Interviewer: What surface does this nanobody cover on its target, a NIPSNAP domain-containing protein from Microbacteriaceae?

The target sequence is: MSDAGETRTIQLRRYELMDGVLDDFLAWFPARIVPAREAHGFRIEFAYADREVNEFVWAVSTAGDADAFAEVERAYLASPERDAAFAGEPQRVAVQHVRLVERIV

The starting binder is: QVQLVESGGGLVQPGGSLRLSCVASGFTSPDLILVDMGWFRQAPGKEREGLSLIDLDNGGATSYSDSVKGRFTISRDNAKNTVYLQMNSLKPEDTAVYYCVANVRFGRRMDNYWGQGTQVTVSS

Computed backbone of the complex, before any changes:
């Protein structure tokens, strides 16, 4: 469902992963992370794996400005949905680069 | 500015052991949260590979790549902002420059910091 003229705040996330875990990450992410994010009002803008360099690049967005994004993110990070998505999972993300970004196209 | 300094590298024979240290400093604001630290290595002409991670802001959970699991152990001393990598049963293929990395959160940003690297050479 889309609204004409909707203001959104977008966060770009670039990960370098631990060696040898990419396939496990790619099974877990759409099964557990995507539904948990979407339950909290995030939209997944894109999610790409770069197997040559063992990286994963994705973006999430919420309706509204950066303050609205911060409210949604705070609730998500403290949520039972997020806790369940990470339950029993090893730490796979070794390097993180996370920024709010602007859509050009 | 956050800085990471590695030490403990050197020349060792196959089957030997080394212990690497990485000290994090330069936390000039209480809003800077040291989230986790880890170790990478890079041999000449190869891509770097992530070896081990340890959580510093939560329960201290650790992770290891299959290439080092059972031989390497990561540990922390939070009072000194230091992590260690104990490397046992070293093999010639472990020869590389070893880098410490830290993920640091400041609000909605996550930045990463790298040390200068320490050389480990496993040769008879």
């Amino acid at each position: 469902m889309s609204d004409a003229g909707e203001t959104r705040t977008i966060q770009l996330r670039r990960y370098e992963l631990m060696d040898g875990v990419l396939d496990d990450f790619l099974a877990w992410f759409p099964a557990r992370i995507v539904p948990a994010r979407e339950a909290h009002g995030f939209r997944i803008e894109f999610a790409y794996a770069d197997r040559e360099v063992n990286e994963f690049v994705w973006a999430v967005s919420t309706a509204g400005d950066a303050d609205a994004f911060a409210e949604v993110e705070r609730a998500y990070l403290a949520s039972p949905e997020r806790d369940a998505a990470f339950a029993g999972e090893p730490q796979r993300v070794a390097v993180q680069h996370v920024r709010l970004v602007e859509r050009i196209v | 500015q956050v800085q990471l300094v590695e030490s403990g590298g050197g020349l060792v024979q196959p089957g030997g052991s080394l212990r690497l240290s990485c000290v994090a400093s330069g936390f000039t604001s209480p809003d800077l949260i040291l989230v986790d630290m880890g170790w990478f290595r890079q041999a000449p002409g190869k891509e770097r590979e992530g070896l081990s991670l340890i959580d510093l802001d939560n329960g201290g959970a650790t992770s290891y790549s299959d290439s080092v699991k059972g031989r390497f152990t990561i540990s922390r001393d939070n009072a000194k902002n230091t992590v260690y990598l104990q490397m046992n049963s070293l093999k010639p293929e472990d020869t590389a420059v070893y880098y410490c990395v830290a993920n640091v959160r400041f609000g909605r940003r996550m930045d990463n910091y790298w040390g200068q690297g320490t050389q480990v050479t496993v040769s008879s």

Designer: It covers the target strand from Ala94 to Leu100, the preceding loop around Gln91, and parts of nearby helices, using CDR3, CDR2 and framework residues. Numbering runs sequentially along each chain, without an antibody scheme. All structures and outcomes here are model predictions, untested by experiment.

Interviewer: Each step changes the parent sequence, meaning the best binder so far. What happens with Asp36 to Asn in CDR1 and Met110 to Ala in CDR3?

Designer: The pair comes out behind in the prediction. Alanine keeps the backbone hydrogen bonds to target Val98 and Arg99 but loses methionine's contact with Gln96, while either residue at 36 only grazes the target. The framework also loses contact with target Asp19, so the shorter side chain may be only part of the cost.

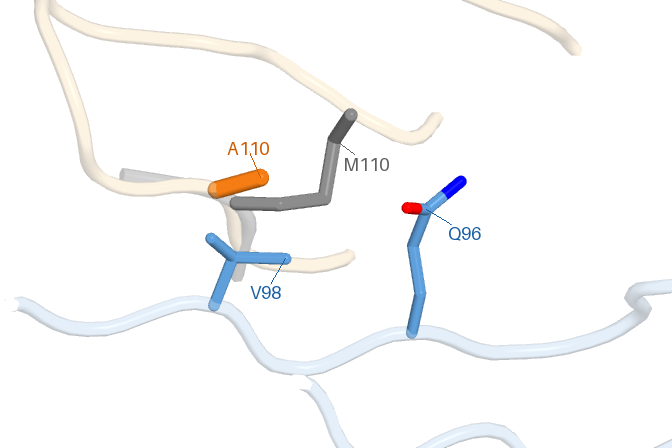
Binder Met110 (gray, old) to Ala (orange, new), with target Gln96 and Val98 in blue. These views use one predicted model apiece and draw its polar contacts as dashes; a bond that most other predictions lack is treated as absent in the text.

Interviewer: And Asp36 to Trp with Met110 to Ile?

Designer: Computed binding goes down sharply. The binder cannot be placed reliably, so there are no new contacts to interpret. Tryptophan's bulk or isoleucine's branching near the backbone could be responsible.

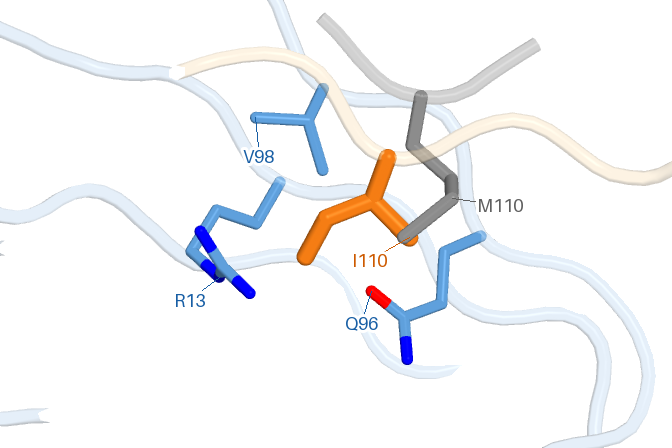
Binder Met110 to Ile, with target Arg13, Gln96 and Val98.

Interviewer: What about Leu53 to Gln, in CDR2?

Designer: That is predicted to weaken binding greatly. Leucine rests against target Met18, Gln91 and Ala94, whereas glutamine yields no dependable bound arrangement. A polar amide probably suits this partly greasy patch poorly.

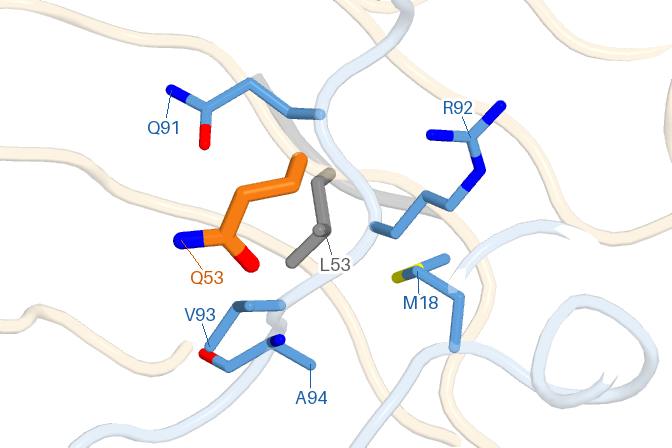
Binder Leu53 to Gln, with target Met18 and Gln91 through Ala94.

Interviewer: How do Arg109 to Tyr and Met110 to Glu fare?

Designer: They come out ahead in the prediction and enter the parent sequence. Tyrosine removes a positive charge beside target Arg99 and lies against both Arg99 and Leu100. Glutamate gives up contact with target Gln96 but forms a salt bridge with Arg13. Elsewhere, binder Thr62 gains a backbone hydrogen bond to target Gln91, and binder Arg105 meets target Leu77, though near the like-charged Arg82. Either change could account for the gain.

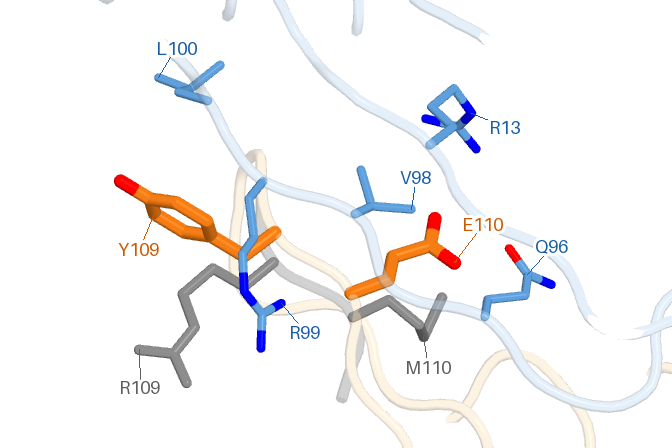
Binder Arg109 to Tyr and Met110 to Glu, with target Arg13, Gln96 and Val98 through Leu100.

Interviewer: What of Gly107 to Leu, with Glu110 back to Met?

Designer: This outperforms the parent sequence in silico, and both changes carry forward. Methionine trades the salt bridge for renewed contact with target Gln96, and binder Arg105 no longer sits close to target Arg82. Leucine, like glycine, only brushes target Glu73, so its contacts reveal little about its contribution.

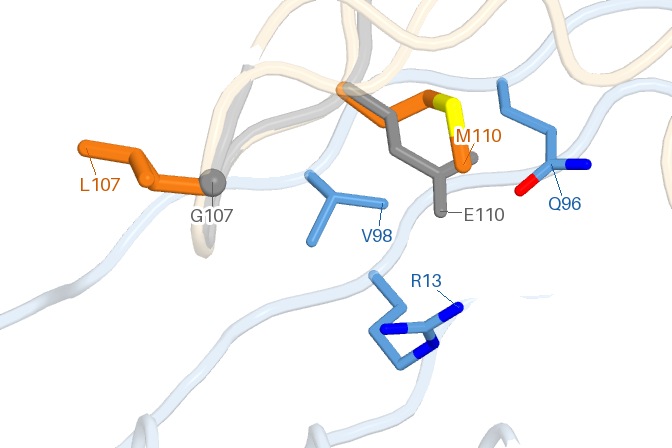
Binder Gly107 to Leu and Glu110 to Met, with target Arg13, Gln96 and Val98.

Interviewer: And Tyr109 to Ser with Met110 to Glu?

Designer: Computed binding goes down. Serine only skims the surface where tyrosine leans against target Arg99 and Leu100. Glutamate again pairs with target Arg13, and hydrogen bonds appear elsewhere, but these apparently cannot repay the packing lost at both positions.

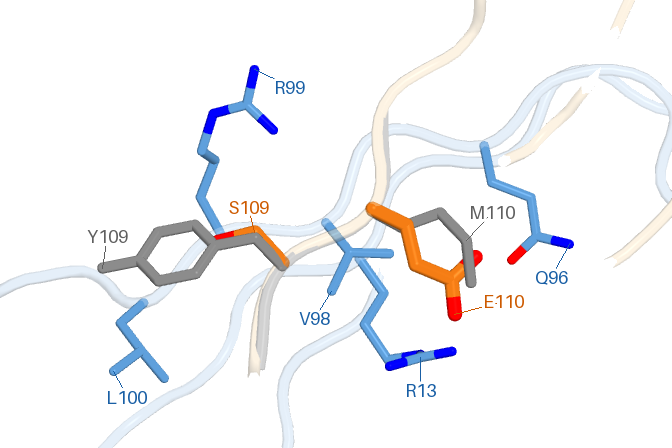
Binder Tyr109 to Ser and Met110 to Glu, with target Arg13, Gln96 and Val98 through Leu100.

Interviewer: What does Met110 to Arg do alone?

Designer: It falls far behind in the prediction. Arginine keeps methionine's contacts and adds a hydrogen bond to target Gln96, but it brings positive charge near target Arg13 and Arg82, making repulsion a likely cause. Binder Asn103 also loses its hold on target Ala94 and Val95.

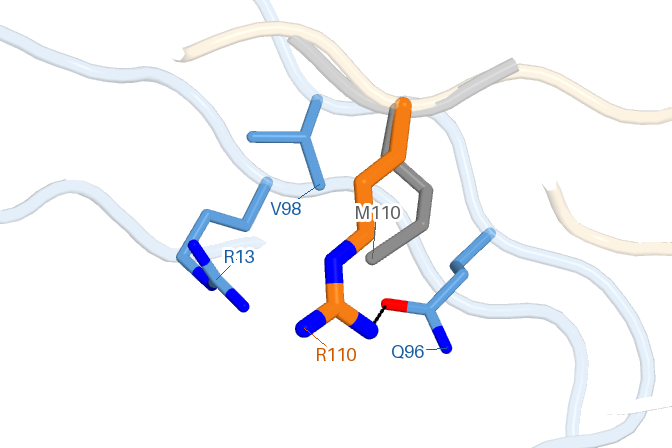
Binder Met110 to Arg, with target Arg13, Gln96 and Val98.

Interviewer: How about Asn103 to Met, also in CDR3?

Designer: It underperforms badly in silico. Asparagine hydrogen-bonds to the target backbone at Ala94 and Gln96 while nestling against Val95 and Gln96. Methionine retains only the packing against Gln96, which suggests that this stretch of backbone needs a polar partner.

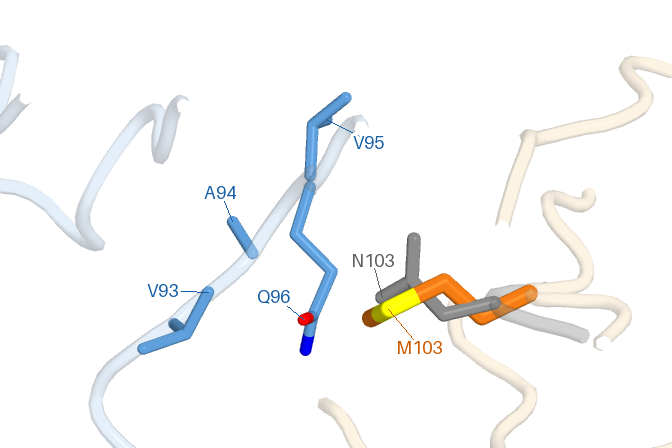
Binder Asn103 to Met, with target Val93 through Gln96.

Interviewer: And Arg108 to Thr?

Designer: That is predicted to strengthen binding, and it joins the parent sequence. Both residues hydrogen-bond through their backbone to target Gln11 and sit against Phe69, Ala70 and Leu100. Binder Leu53 gains contact with target Arg92. A compact, neutral side chain may fit more easily, but the unchanged local contacts do not explain the gain.

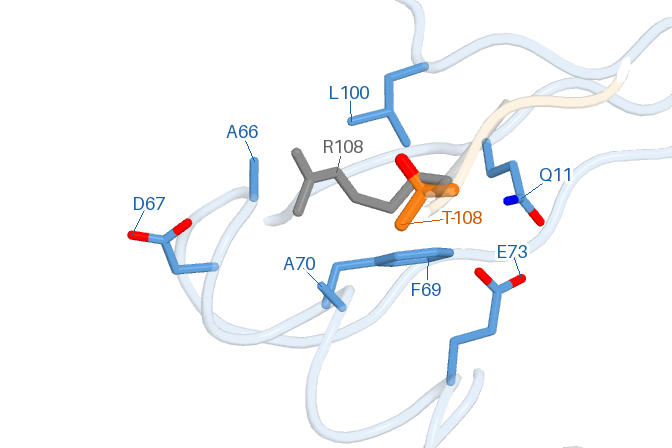
Binder Arg108 to Thr, with target residues including Gln11, Phe69, Ala70 and Leu100.

Interviewer: What happens with Leu53 to Asp and Asn58 to Tyr, both in CDR2?

Designer: The pair underperforms in silico. Leucine spans target Met18 and Gln91 through Ala94, while aspartate keeps only Gln91. Tyrosine, replacing a marginal contact, bonds to the backbone of target Leu77 and lies against Arg82. The lost hydrophobic coverage plausibly outweighs those additions.

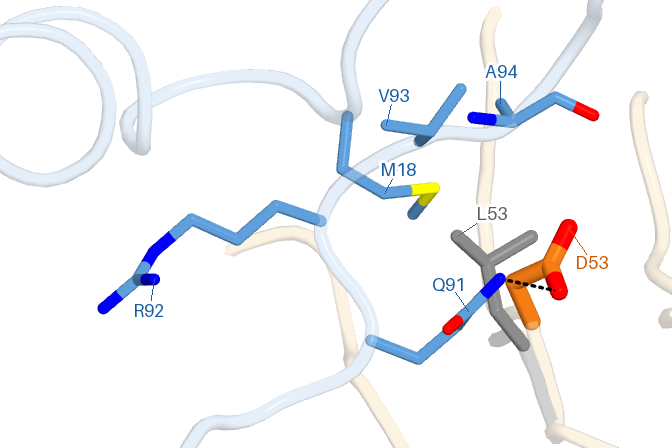
Binder Leu53 to Asp, with target Met18 and Gln91 through Ala94.

Interviewer: And Leu53 to Met?

Designer: Predicted binding is about level, so leucine stays. Methionine still reaches target Met18, Gln91 and Ala94, though not Arg92 or Val93. Set beside glutamine and aspartate, it suggests that hydrophobic character matters more here than exact shape.

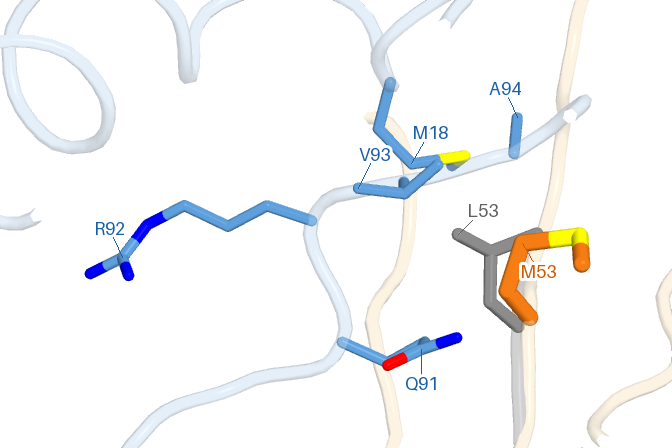
Binder Leu53 to Met, with target Met18 and Gln91 through Ala94.

Interviewer: What about Asn103 to Thr?

Designer: It comes out behind in the prediction. Threonine touches target Gln96 but loses Val95 and the hydrogen bonds to the strand, and binder Leu53 slips off target Arg92 and Val93. Polarity alone seems insufficient without the reach and geometry of asparagine's amide.

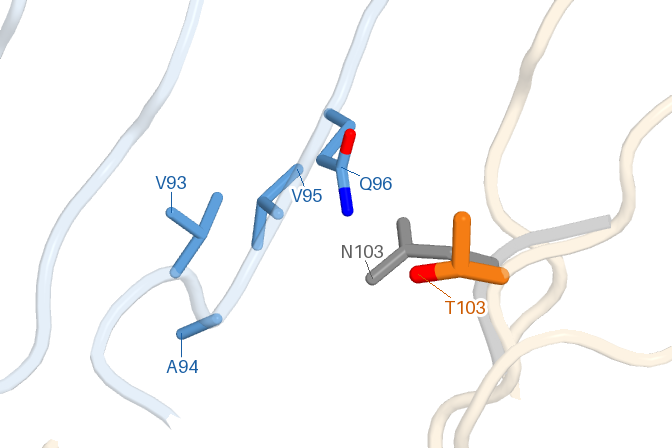
Binder Asn103 to Thr, with target Val93 through Gln96.

Interviewer: How does a step combining Val101 to Met and Tyr109 to Phe turn out?

Designer: Computed binding hardly moves, and neither change is kept. Phenylalanine preserves the contacts with target Arg99 and Leu100, so tyrosine's hydroxyl looks dispensable. Methionine, early in CDR3, meets target Val95 more fully than valine does, while binder Asn103 loses that contact, perhaps an even trade.

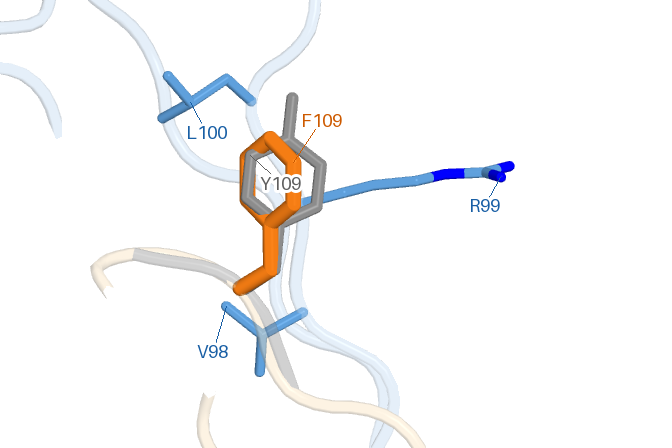
Binder Tyr109 to Phe, with target Val98, Arg99 and Leu100.

Interviewer: And Thr62 to Gly in CDR2, with Thr108 to Tyr?

Designer: Together they are predicted to weaken binding. Glycine loses the backbone hydrogen bond to target Gln91, possibly through added flexibility. Tyrosine keeps threonine's contacts, but binder Asp36, Arg105 and Tyr109 let go of target Gln91, Leu77 and Leu100, respectively. The cost cannot be assigned to either change alone.

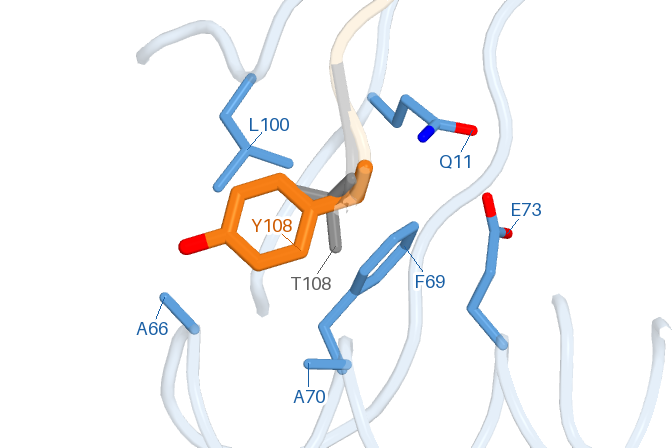
Binder Thr108 to Tyr, with target residues including Gln11, Phe69, Ala70 and Leu100.

Interviewer: What of Asp36 to Val with Tyr109 to Arg?

Designer: The prediction is roughly a tie, and the parent sequence stands. Valine replaces a hydrogen bond to target Gln91 with packing. Arginine loses target Leu100 and restores the like charge beside Arg99, while the backbone of binder Met110 gains a hydrogen bond to that residue. The effects may cancel, or both may be small.

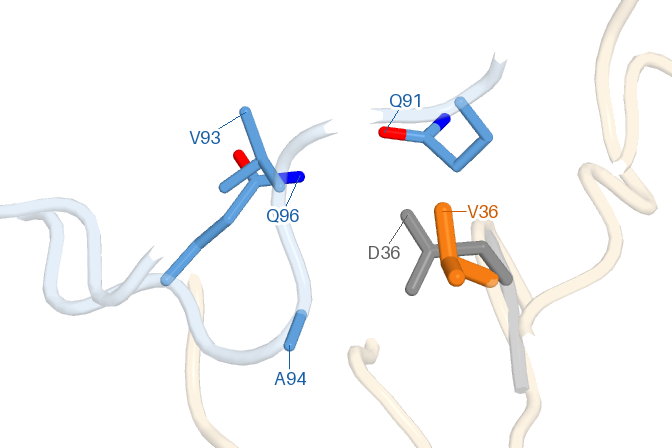
Binder Asp36 to Val, with target Gln91, Val93, Ala94 and Gln96.

Interviewer: How about Thr62 to His with Thr108 to Phe?

Designer: This step underperforms in silico. Histidine keeps the backbone bond to target Gln91, and phenylalanine adds target Ala66 to threonine's contacts, while binder Leu53 loses target Arg92. The contacts offer no clear explanation, although a cost for bulk at 108 would fit the arginine and tyrosine variants too.

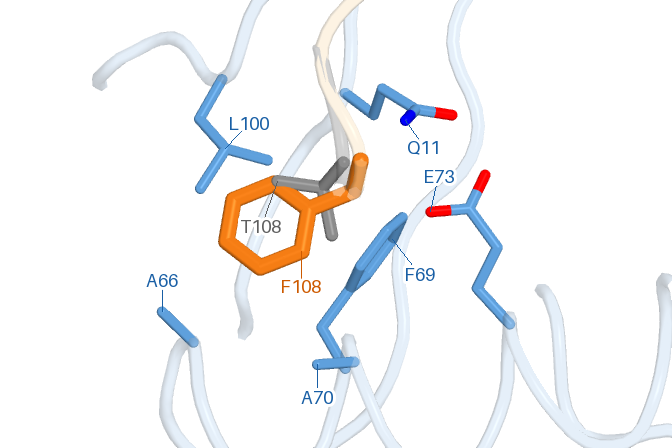
Binder Thr108 to Phe, with target residues including Gln11, Ala66, Phe69, Ala70 and Leu100.

Interviewer: And Asp36 to Gln with Asn58 to Glu?

Designer: Computed binding drops steeply. Glutamine keeps a hydrogen bond to target Gln91 and adds one to the Val93 backbone, and glutamate turns a glancing contact with target Arg82 into a salt bridge. However, binder Thr62 loses its bond to target Gln91, and binder Leu53 loses target Arg92 and Val93. Rearrangement around this loop may be costly, though the contacts hardly explain so large a fall.

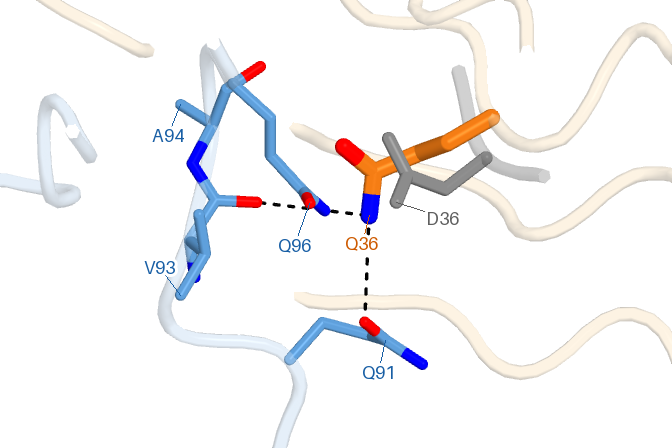
Binder Asp36 to Gln, with target Gln91, Val93, Ala94 and Gln96.

Interviewer: Which design is best overall?

Designer: The one carrying Gly107 to Leu, Arg108 to Thr and Arg109 to Tyr, which comes out far ahead of the start in the prediction, with a confidently modelled interface.

Its sequence is: QVQLVESGGGLVQPGGSLRLSCVASGFTSPDLILVDMGWFRQAPGKEREGLSLIDLDNGGATSYSDSVKGRFTISRDNAKNTVYLQMNSLKPEDTAVYYCVANVRFLTYMDNYWGQGTQVTVSS

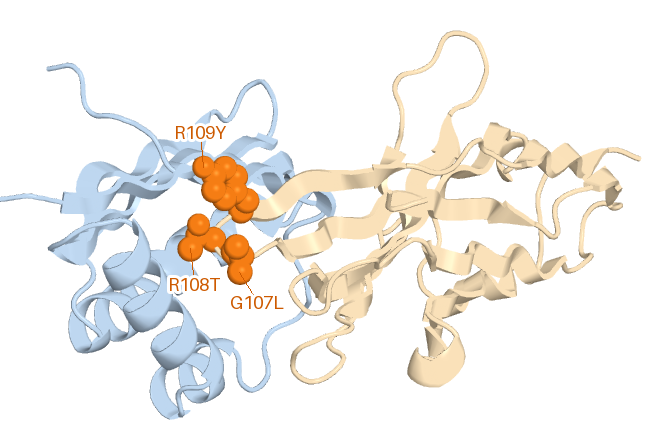
The final complex, with the target pale blue, the binder pale orange and side chains that differ from the start as orange spheres.

Interviewer: So what does this target want from a binder?

Designer: The predictions favor a CDR3 that follows the target strand, with Asn103 bonding to its backbone and Met110 covering target Gln96 and Val98. They favor leucine or methionine at binder position 53 and compact threonine at 108. An aromatic ring suits 109, though it is not shown to be essential. Around these, binder Thr62 holds target Gln91, binder Phe40 and Trp114 cover target Val95, and binder Arg48 and Asp111 form salt bridges with target Glu16 and Arg99.

The predictions disfavor glutamine or aspartate at 53, positive charge at 110, loss of the amide at 103 and, less certainly, bulk at 108. They also argue against adding salt bridges or hydrogen bonds at the expense of existing packing and backbone pairing.